The target is an HTH araC/xylS-type domain-containing protein from Blautia, possibly just one domain of it: MQKLFKKYEGISITEYILDIKIEAACNMLRYSDRQIQEIAEYLHYGSISHFSTAFRKKMHQSPKEYRDQNRKTVF

The starting binder is an antibody Fv: VH: EVQLVESGGGLVQPGGSLRLSCAASGFTFSSFEMHWVRQAPGKGLEWVAYIYPSSSNTYYADSVKGRFTISADTSKNTAYLQMNSLRAEDTAVYYCAREGDINQDVVAVFEYWGQGTLVTVSS VL: DIQMTQSPSSLSASVGDRVTITCRASQSISDYLAWYQQKPGKAPKLLIYSSSTLLSGVPSRFSGSRSGTDFTLTISSLQPEDFATYYCQQYDDGDTYTFGQGTKVEIK

In silico complex, binder last:
Amino acid sequence: MQKLFKKYEGISITEYILDIKIEAACNMLRYSDRQIQEIAEYLHYGSISHFSTAFRKKMHQSPKEYRDQNRKTVF
Amino acid sequence: EVQLVESGGGLVQPGGSLRLSCAASGFTFSSFEMHWVRQAPGKGLEWVAYIYPSSSNTYYADSVKGRFTISADTSKNTAYLQMNSLRAEDTAVYYCAREGDINQDVVAVFEYWGQGTLVTVSS
Amino acid sequence: DIQMTQSPSSLSASVGDRVTITCRASQSISDYLAWYQQKPGKAPKLLIYSSSTLLSGVPSRFSGSRSGTDFTLTISSLQPEDFATYYCQQYDDGDTYTFGQGTKVEIK
């Protein structure tokens, strides 16, 4: 429970955890080759559909679209 | 080579119970949502329930909540639909379906279907 | 509860005709709509997802489009194997899924 922006108040514990999970998902999409369902499971989403919906609502694109546009090449 | 094979359909009286099975092969069973979709004779498609086997989380249509239970046995690559308190309006062909692959952005749509199994609820 | 209203309920057409089928969502579902084809006695077959993306192996005469909450499936030149019933399905909500009531495409 590191850096919570409480001044944006109204943010529930649930919303804060969602934001952290989505940030972690973005990092894994950019910097790894993990399958997207493995990312969802690692982040403890209840289903693939719930992960996809949560990601789309926060990021305004699907996890695959995000990965395709933001992937980092690692040698 | 994804295959889904339903079984367990038949004739049952109102108020009775049946258990449907969906035997799956050709993919990592625990990594995909498994769905049941039904179709009453001469009618359209109605989504019934899904389970995500990796988490065991379940989701139901309002029309079946409290009467139907979806489950999965990952050791047998099989999903189940336990149907209790059956009514005439539950008469339908029941399909099991697997969602598409989220890595191909084909999530929450039904890419693979079984052949269906008929459930008839009649006096 | 997202409801899908599909029209028409049925239509008659000849081989070579251009056919259009419409689904309307009761609220915004963005692009999260799929189209299925079903022939008698068979399971449905996915054709299109994300409102306009063809599944691999689906003929290019099938296309999908969106205008707001109105979604259209178009068959540009109807073939004999296209006589079937077509369903739309929304998947914007991760808890539940809703199909349209279907459109039967029959031989004229």

The site centres on the target's G46–S47 loop and the helical residues from I48 to R56, flanked by Q35, I36, Q37 and E41 and by S62, K64 and E65. Target residues carry no prefix, while H: and L: mark the antibody's heavy and light chains, each numbered sequentially. All structures and changes in binding here are computed, not measured. Each mutant is made from, and compared with, the best design so far, called the reference.

We begin with H:N103P in CDR-H3, where the asparagine rests against Q35 and I36 and hydrogen-bonds to Q37 and the I36 backbone. The predicted consequence is much worse binding. No reliable pose emerges, but proline cannot donate hydrogen bonds and restricts the backbone, and either could be responsible.

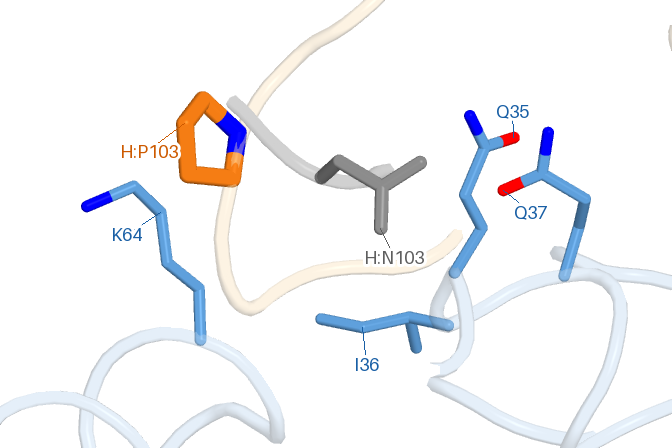
H:N103P laid onto the reference pose, with the old side chain gray, the new one orange, and target Q35, I36, Q37 and K64 blue. The close-ups each come from a single predicted structure, whose polar contacts are dashed; some don't hold up in repeat predictions, and the text doesn't count them.

H:I102G+H:N103P combines that proline with removal of the neighbouring side chain, which lies against I36, Q37 and I48. For this pair, predicted binding suffers badly. The complex is again uncertain, and since proline alone is so damaging, we cannot tell what the glycine costs.

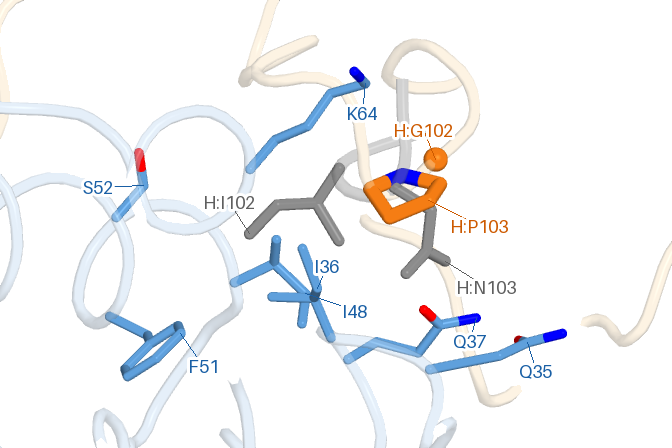
H:I102G+H:N103P laid onto the reference pose, with target Q35, I36, Q37, I48, F51, S52 and K64.

H:I102W changes only the isoleucine, offering I36, Q37 and I48 a bulky indole. This mutant is predicted to be by far the weaker binder. There is no trustworthy pose to inspect, though the fused rings may be the wrong shape for this patch.

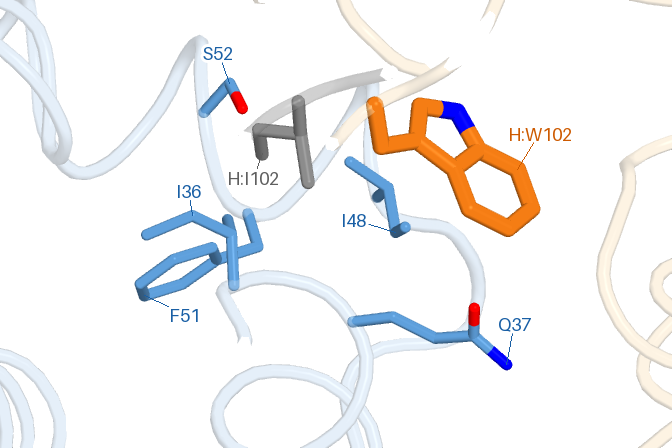
H:I102W with target I36, Q37, I48, F51 and S52.

L:D92E lengthens a CDR-L3 aspartate that only grazes T53. The mutation is computed to be roughly neutral for affinity. The glutamate makes a salt bridge with K57, but the costs of shedding water and ordering a longer side chain may cancel the benefit. The reference stays.

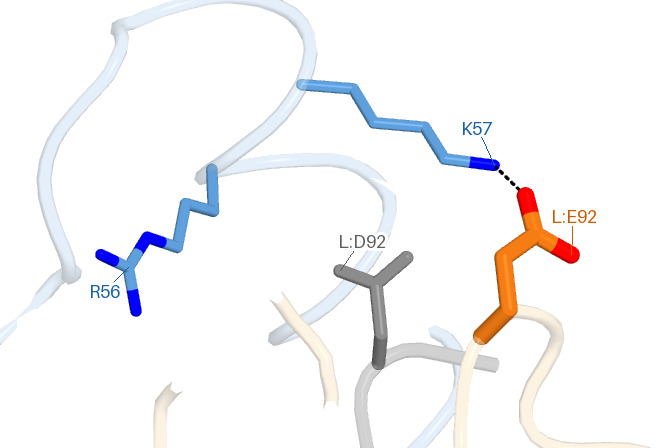
L:D92E with target R56 and K57.

L:D95R reverses the charge of a CDR-L3 residue that hydrogen-bonds to the target's H50. Predicted binding parallels the reference, and the mutation is not kept. The arginine lies against H50, L:D31 gains a salt bridge to R56, and the L:G94 backbone bonds to S47, while L:Y97 loses its bond to S49. These exchanges apparently balance.

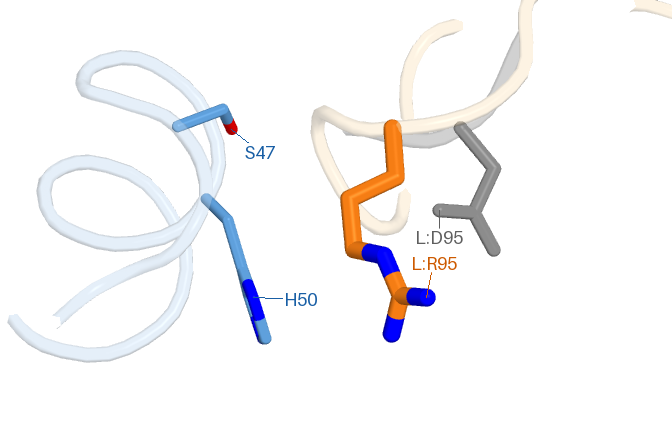
L:D95R with target S47 and H50.

L:G94Y puts a ring on the adjacent glycine, whose contact is a backbone hydrogen bond to H50. The consequence is better predicted binding, and this mutant becomes the reference. The tyrosine settles against S49 and H50, probably covering helix surface that glycine, with no side chain, leaves open.

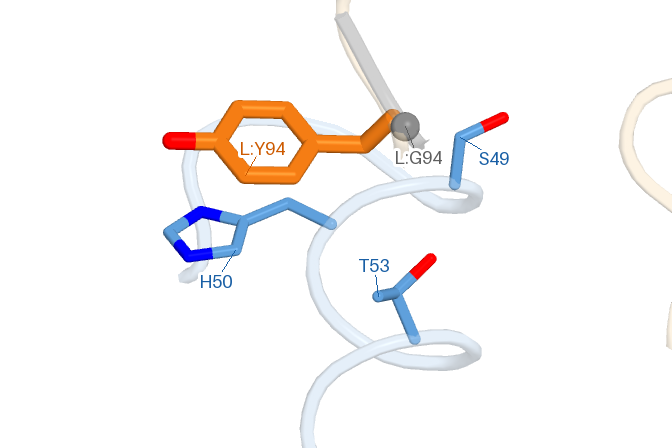
L:G94Y with target S49, H50 and T53.

H:S54K+H:I102Y alters a CDR-H2 serine that hydrogen-bonds to E41, along with the isoleucine on I36, Q37 and I48. With this pair, modelled binding improves, and both mutations are carried forward. The lysine lies against E41 and forms a salt bridge with it, while the tyrosine keeps the isoleucine's partners. Nearby, H:E33 gains packing with I48, H:V107 meets S49, and S49 trades a hydrogen bond with L:Y97 for one with H:E99. Charge pairing plausibly helps, and a single ring may fit where tryptophan does not, but neither mutation can be credited alone.

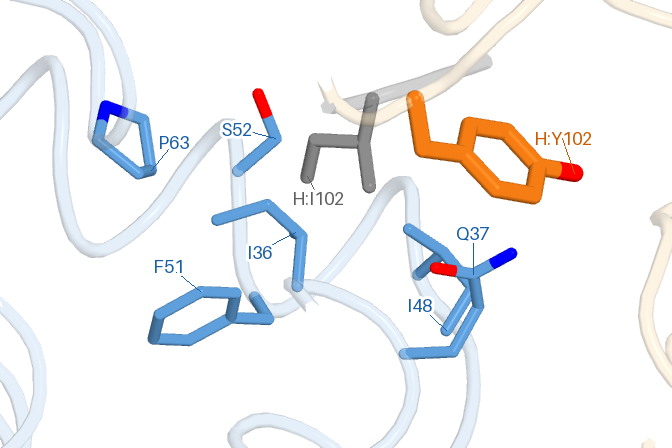
H:I102Y with target I36, Q37, I48, F51, S52 and P63.

H:D105H replaces a CDR-H3 aspartate that hydrogen-bonds to S62 and leans on K64, but also sits near the like charge of E65. The mutant is predicted to be much the weaker binder and cannot be placed with confidence. Perhaps the S62 bond and the attraction to K64 outweigh any repulsion from E65.

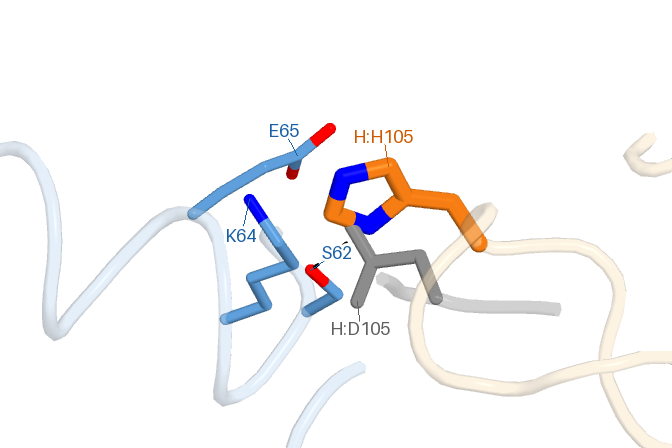
H:D105H with target S62, K64 and E65.

H:Y102K swaps the ring covering I36, Q37 and I48 for a flexible, charged chain. The calculation marks it as strongly affinity-reducing. The lysine finds no lasting partner, and the contacts of H:E33 with I48 and H:E99 with S49 disappear. A patch built around two isoleucines is probably a poor home for a charge.

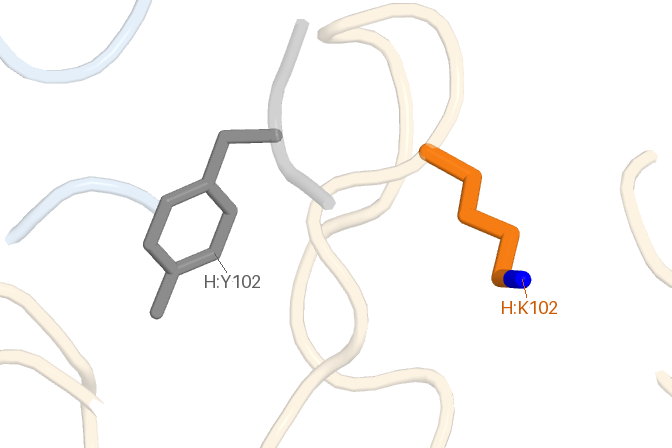
H:Y102K with the reference binder laid onto the mutant's pose, and no target residue near enough to draw.

H:Y59Q+L:Y94R replaces two tyrosines: one in CDR-H2 that now merely brushes G46 and S47, and one in CDR-L3 that now covers S49, H50 and T53. Predicted binding falls far short of the reference. The glutamine makes no stable contact, and the arginine retains only H50. H:Y50 lets go of S47 and H:E33 of I48, despite some new packing around G46 and S47. Losing the ring at L:94 is a plausible cause, though the two mutations are not separated.

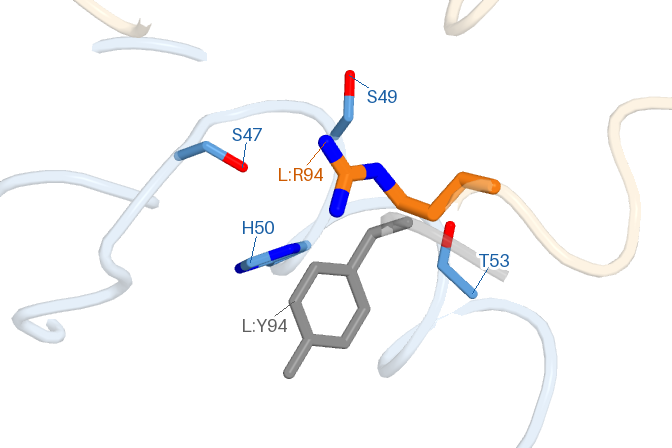
L:Y94R with target S47, S49, H50 and T53.

H:Y102V+L:D93Y shrinks the side chain on I36, Q37 and I48 and enlarges a CDR-L3 aspartate at the fringe of T53 and K57. The predicted result is a steep drop in binding, with no dependable pose. Valine may be too short to span the patch, or the new tyrosine may crowd the interface.

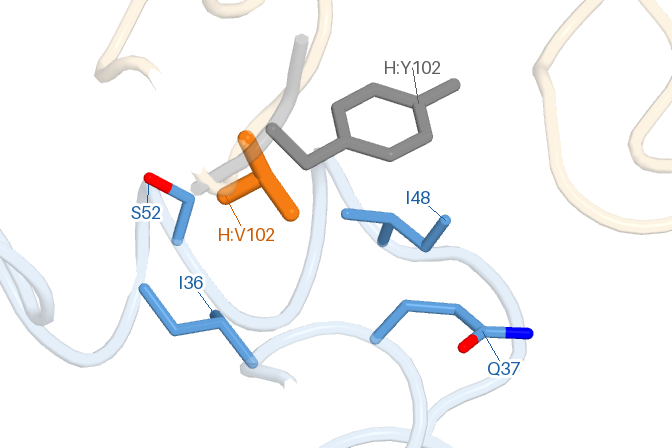
H:Y102V with target I36, Q37, I48 and S52.

H:A108Q extends a CDR-H3 alanine that hardly reaches S49. Here predicted binding improves, and the mutant becomes the reference. The glutamine lies against S49, which H:V107 gives up, and hydrogen-bonds to T53 and R56. Its length seems to bring an amide to polar groups beyond the reach of alanine.

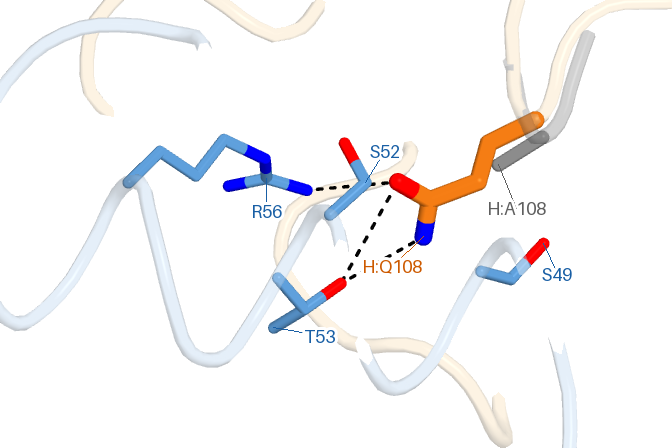
H:A108Q with target S49, S52, T53 and R56.

H:E33N shortens and neutralises a CDR-H1 glutamate that nestles against I48 and S49, hydrogen-bonding to their backbone and to the S47 and S49 side chains. The mutant is modelled as a far weaker binder. Of those contacts only a bond to S49 survives, and H:V107 also leaves S52. The longer carboxylate probably accepts hydrogen bonds from hydroxyls and backbone amides together, as asparagine cannot.

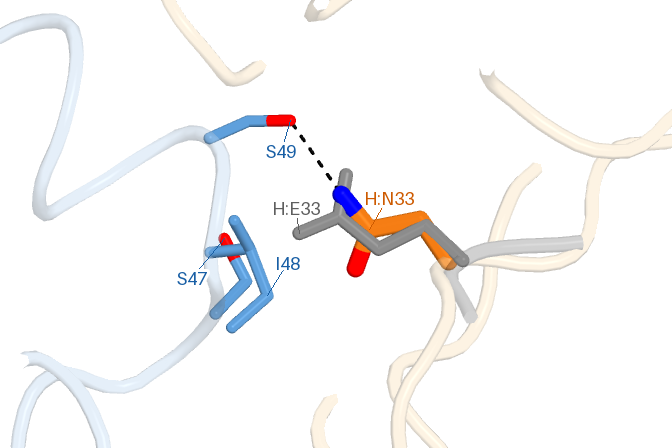
H:E33N with target S47, I48 and S49.

H:F32M changes the preceding CDR-H1 residue, which has only a glancing contact with Q37. It comes out essentially neutral for predicted affinity and is not kept. Methionine is just as marginal to Q37, and although H:V107 loses its packing on S52, that appears to cost little.

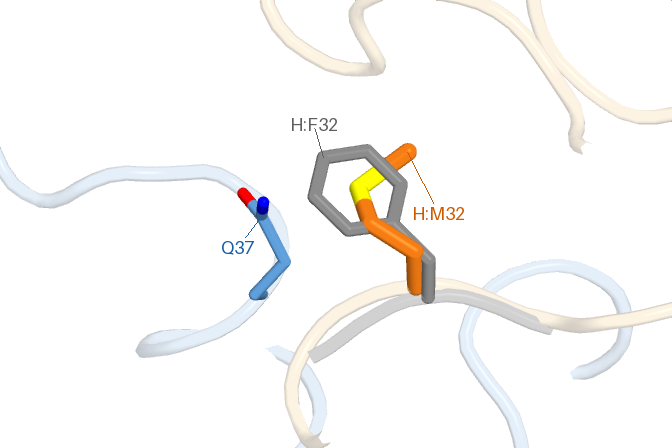
H:F32M with target Q37.

H:N103Y puts a ring in place of the asparagine, which in this reference sits against Q35 and I36 and bonds to Q35, Q37 and the I36 backbone. The mutant is predicted to underperform the reference. Tyrosine gives up that network and only skims K64. Together with the larger loss for proline, this suggests that the compact amide itself matters.

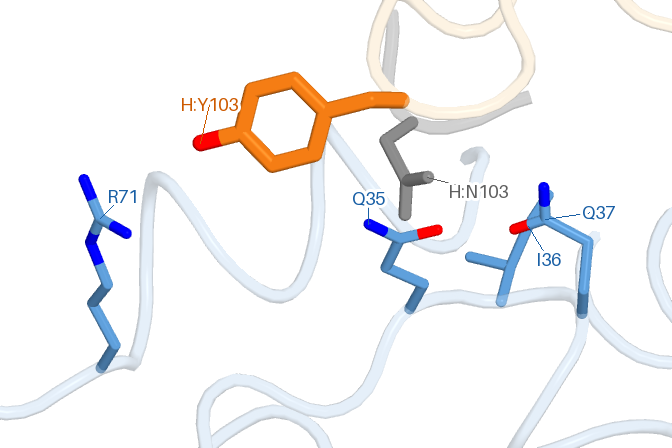
H:N103Y with target Q35, I36, Q37 and R71.

H:F32S+L:Y91G removes two rings, the phenylalanine near Q37 and a CDR-L3 tyrosine whose backbone hydrogen-bonds to R56. The computed consequence is far worse binding. Neither new residue holds a target contact. H:Y50 and H:Y52 lose contacts with S47 and H:E33 its packing on S49, while H:Y102 picks up S49 and S52. Such scattered changes suggest that one or both rings support the shape of the loops.

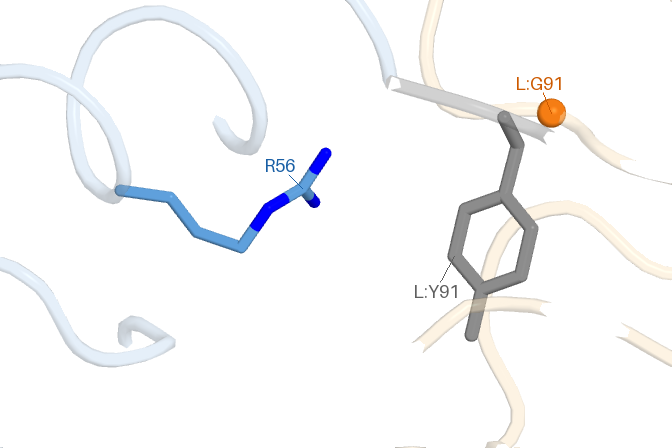
L:Y91G with target R56.

H:Y50D replaces a CDR-H2 tyrosine that both touches and hydrogen-bonds to S47. In this case predicted binding is largely unaffected, and the reference stays. The aspartate has no consistent partner, H:N57 loses its bond to the G46 backbone, and H:E33 and H:N103 lose packing on I48 and I36, respectively. The contacts do not explain this tolerance.

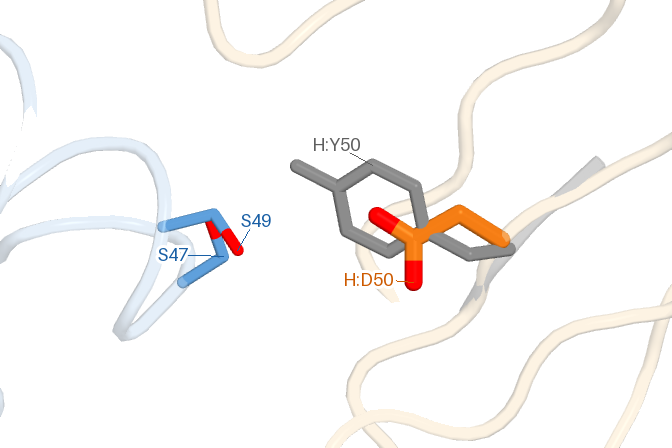
H:Y50D with target S47 and S49.

H:S55T adds a methyl group to a CDR-H2 serine that hydrogen-bonds to the G46 backbone. The mutant is predicted to be neither clearly stronger nor weaker, and is not kept. Threonine preserves the bond and adds packing against G46, presumably too little to matter.

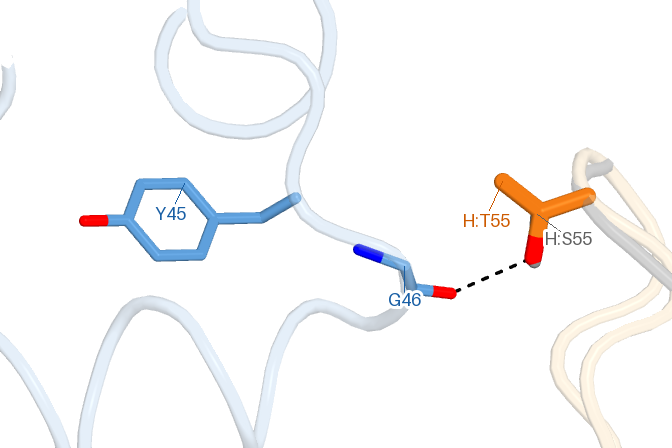
H:S55T with target Y45 and G46.

The best design overall is H:S54K+H:I102Y+H:A108Q+L:G94Y, with a confidently modelled interface and far better predicted binding than the start: VH: EVQLVESGGGLVQPGGSLRLSCAASGFTFSSFEMHWVRQAPGKGLEWVAYIYPKSSNTYYADSVKGRFTISADTSKNTAYLQMNSLRAEDTAVYYCAREGDYNQDVVQVFEYWGQGTLVTVSS VL: DIQMTQSPSSLSASVGDRVTITCRASQSISDYLAWYQQKPGKAPKLLIYSSSTLLSGVPSRFSGSRSGTDFTLTISSLQPEDFATYYCQQYDDYDTYTFGQGTKVEIK

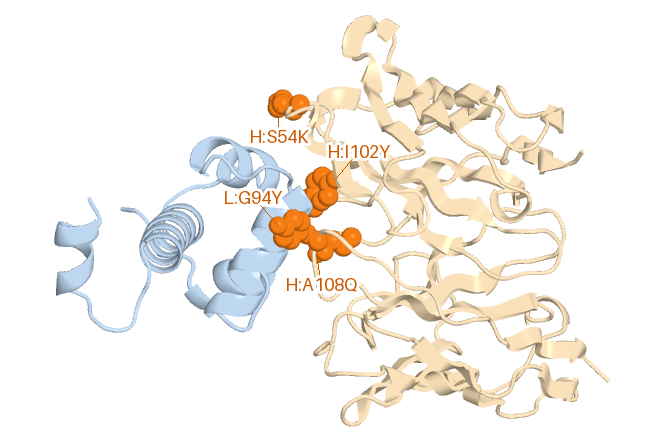
The whole final complex, with the target pale blue, the binder pale orange, and side chains that differ from the start as orange spheres.

Against this target, the predictions favor closely fitted polar anchors. These are a glutamate at H:33 for the hydroxyls and backbone of S47–S49, an asparagine at H:103 for Q35–Q37, and an aspartate at H:105 beside S62 and K64. The patch formed by I36, Q37 and I48 appears to want a substantial uncharged side chain at H:102, either isoleucine or tyrosine. The best design pairs tyrosine there with a lysine at H:54 facing E41. Along the S49–R56 helix, the two individually supported gains come from enlarging small residues: tyrosine at L:94 to cover S49 and H50, and glutamine at H:108 to bond with T53 and R56.

The predictions argue against tryptophan or lysine at H:102, proline or tyrosine at H:103, histidine at H:105 and asparagine at H:33. Less directly, since the evidence comes from paired mutations, they discourage small residues at H:102, arginine at L:94, and stripping the rings from H:32 and L:91 together. H:50, H:55, L:92 and L:95 tolerate the substitutions tried without benefit, so a new salt bridge or an extra contact is not by itself a reason to expect tighter binding.